# Fitting a nanobody to an exonuclease surface

Loops that mix charged side chains with small nonpolar ones pose a chemical problem: a binder must cover the nonpolar atoms without leaving buried polar groups unpaired. Such loops, flanked by helices and strands, form this site on an exonuclease domain-containing protein from Bifidobacterium.

Target: MAARRSGDPRRLDPLSGRFTDYIVIDTETTGLSVRKGARLIEIGAVKIHNDELVDEFDQLINPFEHVPSRITGLTGIDDGMLLGKPDVREAMDEFARWCSDTAVVMAHNASFDMSFLDNAVQLAYSERDARFAHHFVDTLDLSRRLHPEKRSHKVSTLIVDYHIADMEEHRALSDARQEWMLYRAMRDEAELLGML

Starting nanobody: QVQLQESGGGLVQPGGSLRLSCAASGRTDNILSMSWFRQAPGKEREFVATAIWSTGSTFYADSVQGRFTVSRDNAKNTVYLQMNSLKPEDTAVYYCAIIELLGFFVGFDYWGQGTQVTVSS

Backbone model:
């Protein structure tokens, strides 16, 4: 490694451009930390081309381990639902083909989703240094830049504030759609304020 | 492995210009992007600019928008950073980074050793 402490070269400034071609990703996991053994169990994504939704992706992934009861309570995903679903290698191969040549992804608190996608790639290909090879924009960062005075930048707060929905559904595709609508609302606000 | 060679740093007066270069060599079959970051003393490394290799799309940090221009030469696997209207706060070590693809979504990132830019009277 040529540098000691470095930023992620995949990270893009959310105000560096008006993005019209991208993928919005949301993930469900067995816990909050890859380091503590949590694993990816669902990928939901929407693909945006020319500022329009053109495709959706939703894949449950068998982690070959028990899903904690708290996660089942939150997401509705249990061991039975994951039985017979693709393993991480099959799921990541399919997701990569679906992403195709779209180079930019978006997520809210993107470090979370990217850490699980990186781990999935590393497990899928037995390659410790491999990364999920997309640039990313963090909509949490965008929210903080627009409204540094807000006490909460959580999706559950922002979807209400921007009149998108009353609550999150805690399933990956549904949440990815909400995050897409949230990005558009915040991007339009940033343009109106002269920040784009 | 990929090897990055940065050049073009130096000392310049406020309002001046510099052009940085970063050439990639070695295994460079499939470049997603090449980027510039910088790190001032006592600060965290921060994003400056990115060039997407396939499309030529460029993205900039807010602090450099309108003053810096990133460009690429696909034939030479080289990214450039033209820095105009330089200010003392642009003083930093500038790092080149490359994201190289191995397959559609498996990638590796590599960093250069950096080149010093000093903007001082």
């Amino acid at each position: 490694m040529a540098a000691r402490r470095s930023g992620d070269p995949r990270r893009l400034d959310p105000l560096s451009g008006r993005f019209t071609d991208y993928i919005v990703i949301d993930t469900e996991t067995t816990g909050l930390s890859v380091r503590k053994g949590a694993r990816l169990i669902e990928i939901g994504a929407v693909k945006i081309h020319n500022d329009e939704l053109v495709d959706e992706f939703d894949q449950l992934i068998n982690p070959f381990e028990h899903v904690p009861s708290r996660i089942t309570g939150l997401t509705g995903i249990d061991d039975g639902m994951l039985l017979g679903k693709p393993d991480v290698r099959e799921a990541m191969d399919e997701f990569a083909r679906w992403c195709s040549d779209t180079a930019v992804v978006m997520a809210h608190n993107a470090s979370f989703d990217m850490s699980f996608l990186d781990n999935a790639v590393q497990l899928a290909y037995s390659e410790r240094d491999a990364r999920f090879a997309h640039h990313f924009v963090d909509t949490l960062d965008l929210s903080r830049r627009l409204h540094p005075e807000k006490r909460s930048h959580k999706v559950s707060t922002l979807i209400v504030d921007y009149h998108i929905a009353d609550m999150e559904e805690h399933r990956a595709l549904s949440d990815a759609r909400q995050e897409w609508m949230l990005y558009r609302a915040m991007r339009d606000e940033a343009e109106l304020l002269g920040m784009l | 492995q990929v090897q990055l060679q940065e050049s073009g740093g130096g000392l310049v007066q406020p309002g001046g210009s510099l052009r940085l270069s970063c050439a990639a060599s070695g295994r460079t079959d499939n470049i997603l992007s090449m980027s510039w970051f910088r790190q001032a003393p006592g600060k965290e490394r921060e994003f400056v600019a990115t060039a997407i290799w396939s499309t030529g799309s460029t993205f900039y940090a807010d602090s450099v928008q309108g003053r810096f221009t990133v460009s690429r030469d696909n034939a030479k696997n080289t990214v450039y950073l033209q820095m105009n209207s330089l200010k003392p706060e642009d003083t930093a070590v500038y790092y080149c980074a490359i994201i190289e693809l191995l397959g559609f979504f498996v990638g590796f990132d590599y960093w250069g050793q950096g080149t010093q830019v000093t903007v001082s009277s």

Structures and binding effects here all come from computation, not experiment. Numbering runs sequentially along each chain rather than following an antibody scheme, and all mutations are in the binder.

The starting design is the first running best. Its CDR3 makes backbone hydrogen bonds to target R131 and A133, CDR1 meets target H135, and framework residues lie against the target's N-terminal loop.

## 1. L32D/T55G/I99A/F105L

In silico, the affinity of L32D/T55G/I99A/F105L falls far below the running best. No reliable pose emerges. Binder L32 had packed against target H135, I99 against P9 and R10, and F105 against a patch including V121, Y125 and F132; T55 had no stable contact. Weakening three nonpolar contacts together may be too costly.

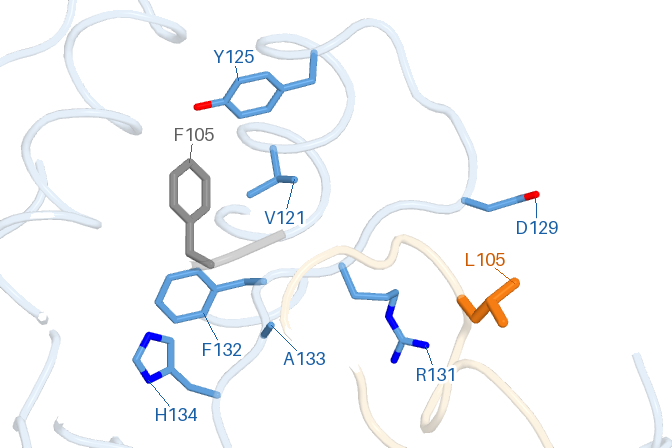
F105L is overlaid on the earlier design's pose near target V121, Y125 and F132, with the old side chain gray, the new one orange and target residues blue. Only one of the repeated predictions is pictured each time, with dashes for its possible hydrogen bonds; the text goes by what most predictions agree on, which may be fewer bonds.

## 2. T50Y/I52T/F104N/F108I

For T50Y/I52T/F104N/F108I, the computed call on binding is strongly unfavorable. In the running best, CDR2 residues T50 and I52 touch target L12 and H135, respectively, while F104 covers target A96 and F108 meets D129 and A130. Crowding at 50 or added polarity at 52 and 104 could be responsible, but the mutant's placement is too uncertain to tell.

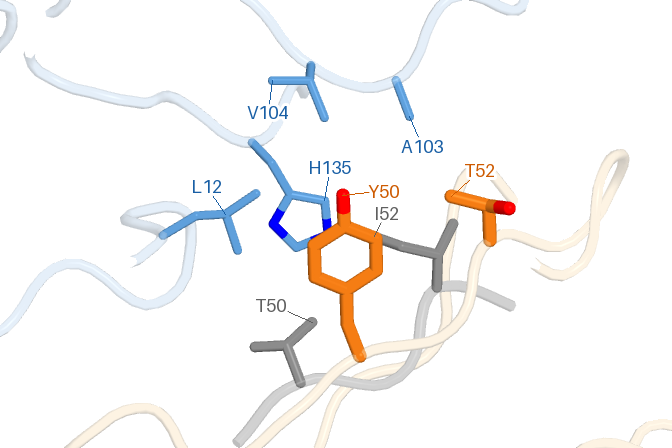
T50Y and I52T are shown with target L12, A103, V104 and H135.

## 3. L32F/F105G

Under L32F/F105G, predicted affinity goes up sharply. Where binder L32 touched only target H135, F32 spreads across A103, A133, H134 and H135, as a broad ring can. Binder G105 gives up phenylalanine's extensive packing but keeps the backbone hydrogen bond to target A133. The ring's wider coverage may drive the gain, or glycine may let CDR3 settle better. Both mutations enter the running best.

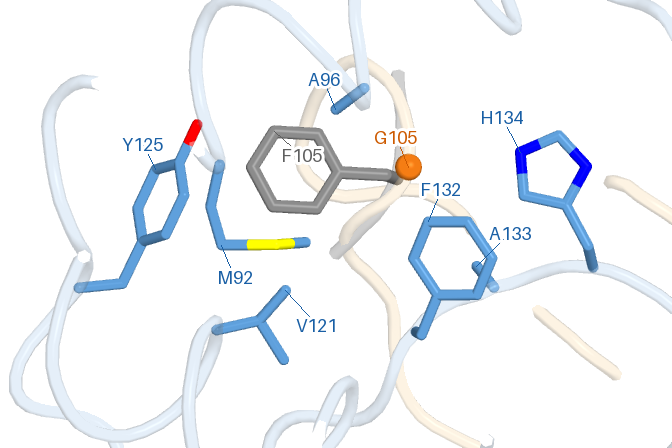
F105G is shown with target A96, V121, Y125, F132 and A133.

## 4. S35Y/G105W

S35Y/G105W is a large predicted loss for binding. Binder S35 only grazed target P9 and H135, whereas Y35 hydrogen-bonds to both. W105 adds packing around target A96 and A103 and a hydrogen bond to the S100 backbone. However, binder F32 loses target H134, and S33 loses its packing on H135. The added bulk may displace CDR1 from a better fit.

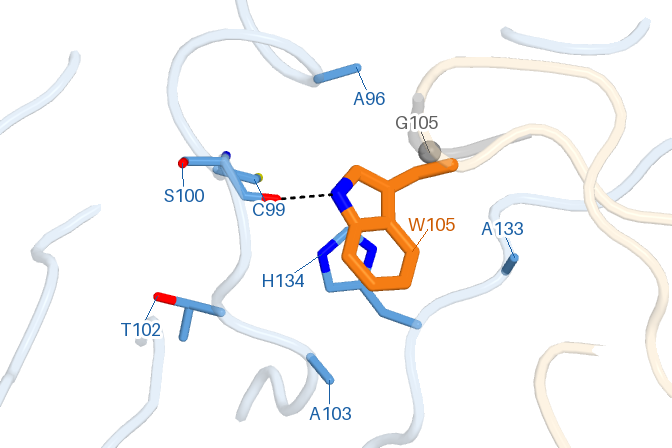
G105W is shown with target A96, S100, A103 and H134.

## 5. E100R/G103D/G105V/G107A

The modelled affinity of E100R/G103D/G105V/G107A declines relative to the running best. Binder position 100 still has no stable contact, and D103 merely brushes target Y125. V105 regains much of the original phenylalanine's patch, and A107 adds packing on target A133, but binder I99 loses A133 and H135. Replacing three glycines may restrict how CDR3 bends.

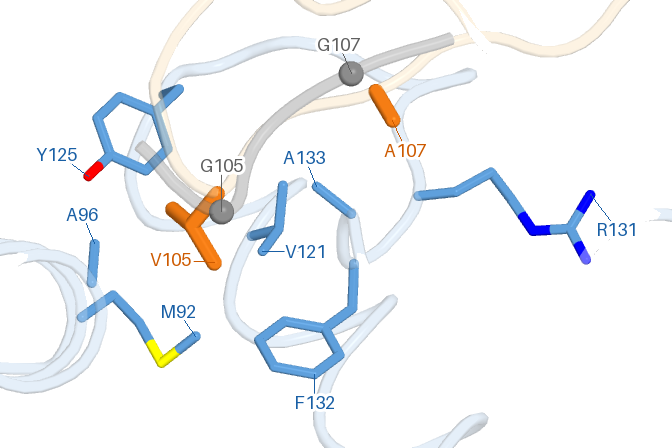
G105V and G107A are shown with target V121, Y125, R131 and A133.

## 6. G105F/F108K

Evaluated computationally for binding, G105F/F108K is strongly unfavorable. The restored binder F105 lies against target A96, C99, S100 and H134, largely away from its original patch. K108 trades packing on target A130 for a salt bridge to D129, while binder F104 loses target S100. Because that charge pairing looks reasonable, suspicion falls on the ring at 105, though neither mutation is tested alone.

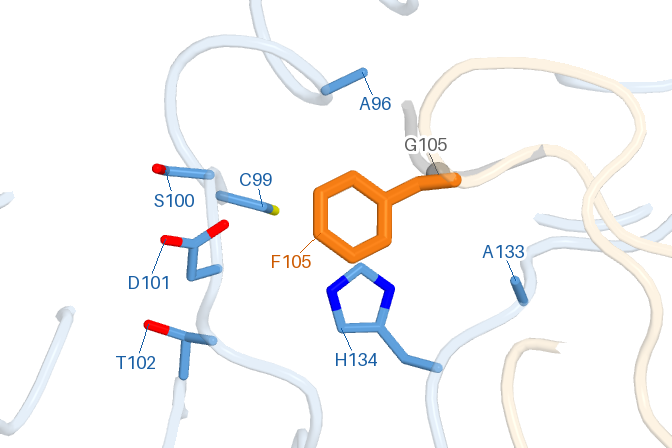
G105F is shown with target A96, C99, S100 and H134.

## 7. G105D/F108R

Under G105D/F108R, computed affinity holds about steady. Binder D105 keeps the backbone bond to target A133 and adds a hydrogen bond to H134. R108 exchanges packing on target D129 and A130 for a salt bridge to E127. These polar gains may offset binder I99's loss of target A133 and H135. The running best is unchanged.

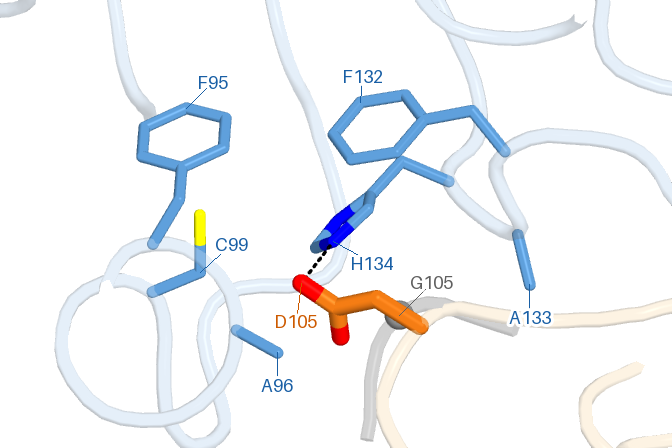
G105D is shown with target A96, F132, A133 and H134.

## 8. N30G/G107A/F108K/D109L

N30G/G107A/F108K/D109L is a predicted gain for binding. Binder position 30 has no stable contact before or after. A107 preserves the backbone bond to target R131 while adding a methyl against A133, and K108 forms a salt bridge with target E127.

Binder D109 had paired with target R131 but also sat near the like-charged D8. Leucine gives up the salt bridge, removes that repulsion and packs against target P9, R10 and R131, whose arginine stems offer nonpolar surface. No mutation earns sole credit, and all four join the running best.

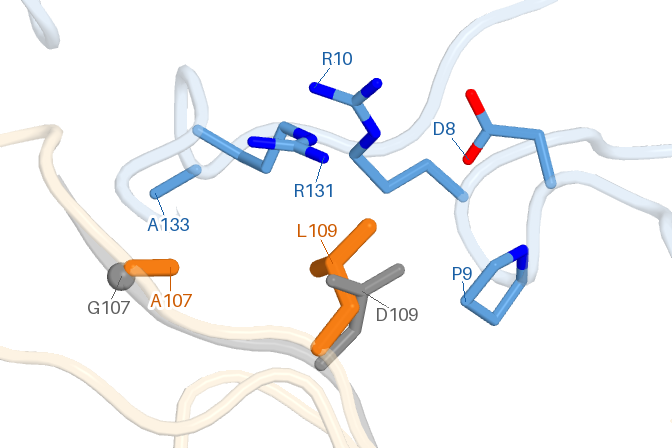
D109L and G107A are shown with target D8, P9, R10, R131 and A133.

## 9. T50L/L109I

In silico, T50L/L109I has lower affinity than the running best. Binder L50 adds target L12 to threonine's H135 contact, and I109 touches the same three residues as leucine. Elsewhere, binder F32 and I99 both lose target A133, and F59 loses V104. The altered shapes may shift the binder, but the local contacts do not explain the decline.

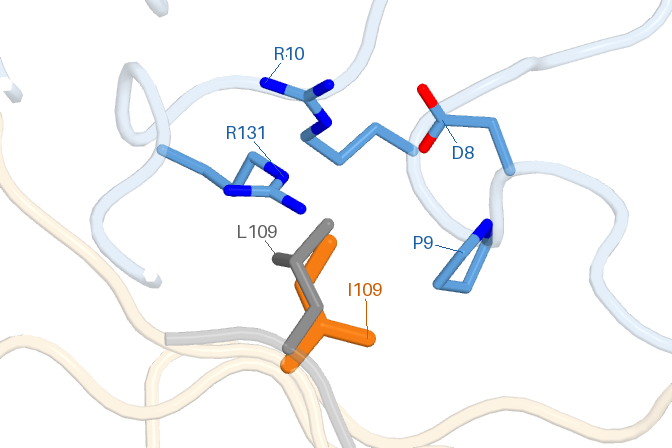
L109I is shown with target D8, P9, R10 and R131.

## 10. S33Y/G105K

The computed verdict on S33Y/G105K is strongly unfavorable for binding. The mutant cannot be placed with confidence. Binder S33 had hydrogen-bonded to target H135, and tyrosine would carry that hydroxyl much farther out. Lysine at 105 also puts a long, charged chain beside the backbone bond to target A133. Either could disrupt the fit.

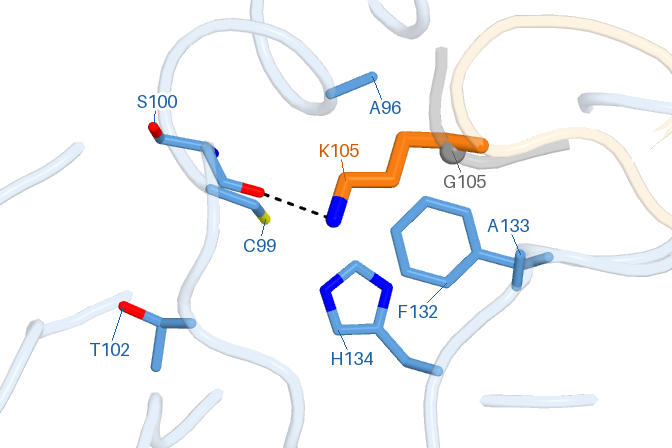
G105K is shown with target A96, F132, A133 and H134.

## 11. F32D/A107V

Under F32D/A107V, predicted affinity drops steeply. Binder D32 keeps none of the ring's contacts with target A103, A133, H134 and H135. V107 retains its backbone bond and adds packing on target R131, although binder I99 loses A133. Stripping away the aromatic contact is the clearest suspect, with valine's bulk possibly contributing.

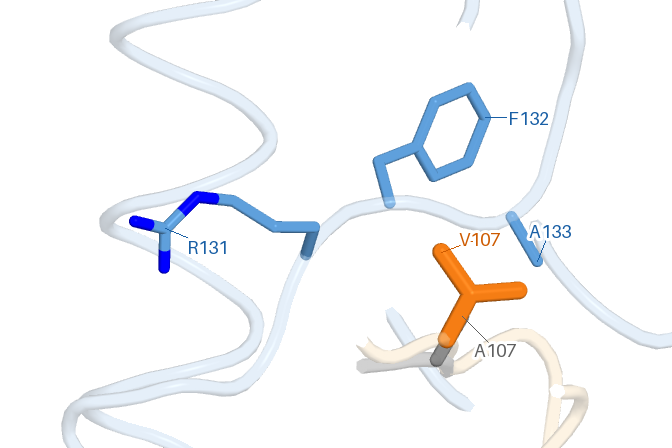
A107V is shown with target R131, F132 and A133.

## 12. F32V/S35K

F32V/S35K is a large modelled loss for binding. No dependable pose is found. Binder V32 is nonpolar but probably too short to span the ring's patch, while K35 introduces a long cation where serine lightly touched target P9 and H135.

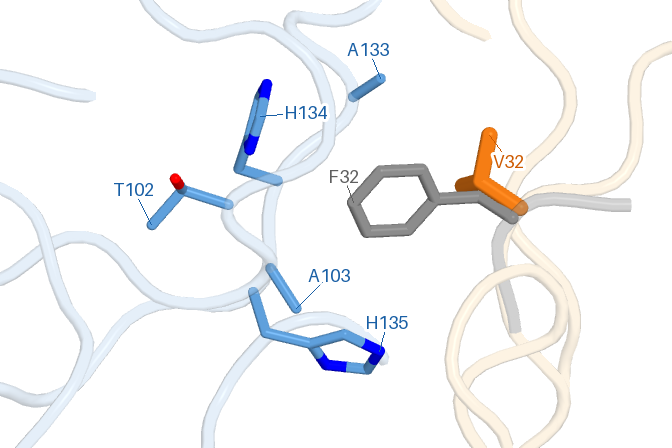
F32V is overlaid on the earlier design's pose near target A103, A133, H134 and H135.

## 13. I52A/A107W

The computed affinity of I52A/A107W falls well below the running best. Its binding geometry is unresolved. Alanine shortens the binder side chain that reached target A103, and tryptophan puts an indole where a methyl met target A133. Lost packing and crowding are both plausible causes.

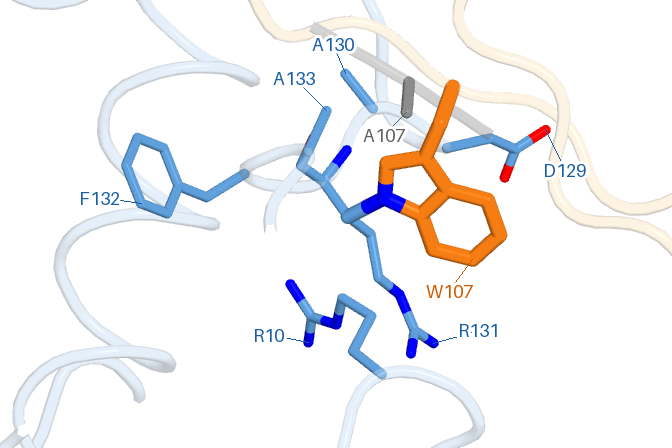
A107W is shown with target R10, R131, F132 and A133.

## 14. T50L/A107E

For T50L/A107E, the binding prediction is strongly unfavorable. No credible pose results. Binder T50 had touched target H135, and A107 had touched A133. T50L still allowed a pose in mutant 9, which suggests that glutamate suits the space at 107 poorly, despite the nearby target arginines.

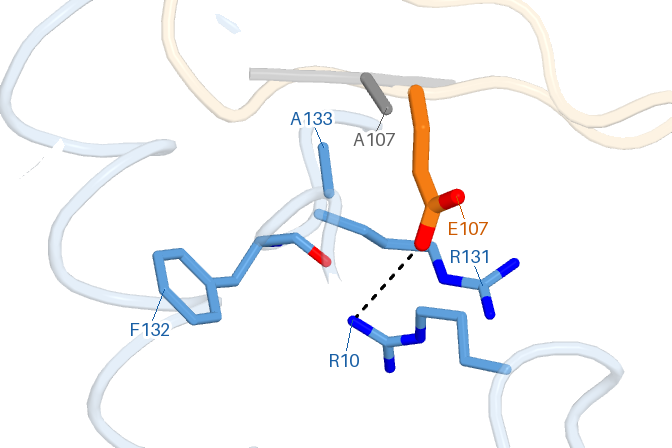
A107E is shown with target R10, R131, F132 and A133.

## 15. L101A/F104I/V106Y/A107L

Under L101A/F104I/V106Y/A107L, expected affinity goes down sharply. The complex cannot be modelled reliably. Binder L101 had only skimmed target A133, but F104 covered A96 and R97, V106 fitted against V121 and Y125, and A107 rested on A133. Enlarging both 106 and 107 may push CDR3 away from its backbone partners.

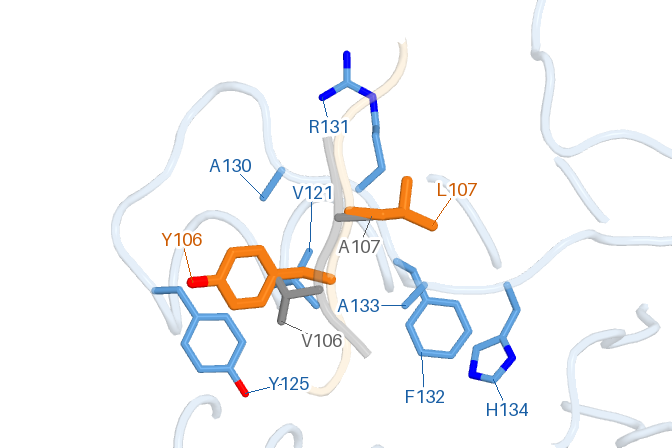
A107L and V106Y are shown with target V121, Y125, R131 and A133.

## What this target wants

The overall best is mutant 8, carrying N30G/L32F/F105G/G107A/F108K/D109L. It has a confidently modelled interface and is predicted to bind far better than the start.

Final nanobody: QVQLQESGGGLVQPGGSLRLSCAASGRTDGIFSMSWFRQAPGKEREFVATAIWSTGSTFYADSVQGRFTVSRDNAKNTVYLQMNSLKPEDTAVYYCAIIELLGFGVAKLYWGQGTQVTVSS

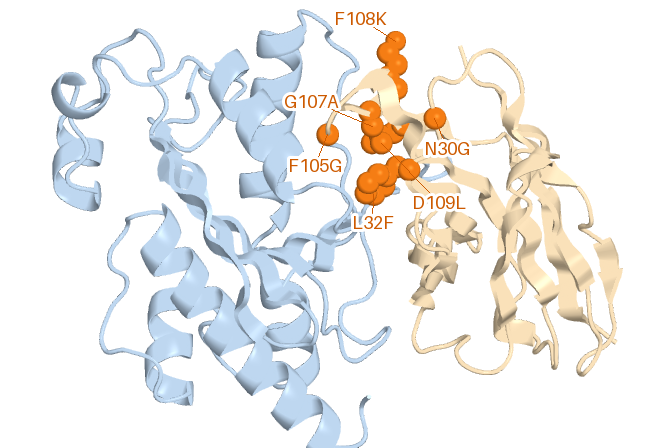
The final complex shows the target in pale blue and the binder in pale orange, with side chains that differ from the start as orange spheres.

Since mutations always come in groups, individual preferences are inferences. The predictions favor a CDR3 whose backbone bonds to target A133 and R131 through compact residues: glycine at binder 105, with aspartate tolerated alongside R108, and alanine at 107. Around these, binder F104 and V106 cover the target's helices, a cation at 108 pairs with target E127, and leucine at 109 packs against target P9, R10 and R131.

Near target H135, they favor an aromatic ring at binder 32, a small hydrogen-bonding residue at 33, and retention of T50, I52 and I99. Framework residues F37, F47 and W111 continue to cover the target's N-terminal loop.

The predictions argue against replacing F32 with a small or acidic residue, enlarging 33 or 35, placing bulk at 105, or going beyond alanine at 107. Extra contacts do not by themselves improve predicted binding, particularly when neighboring residues lose theirs.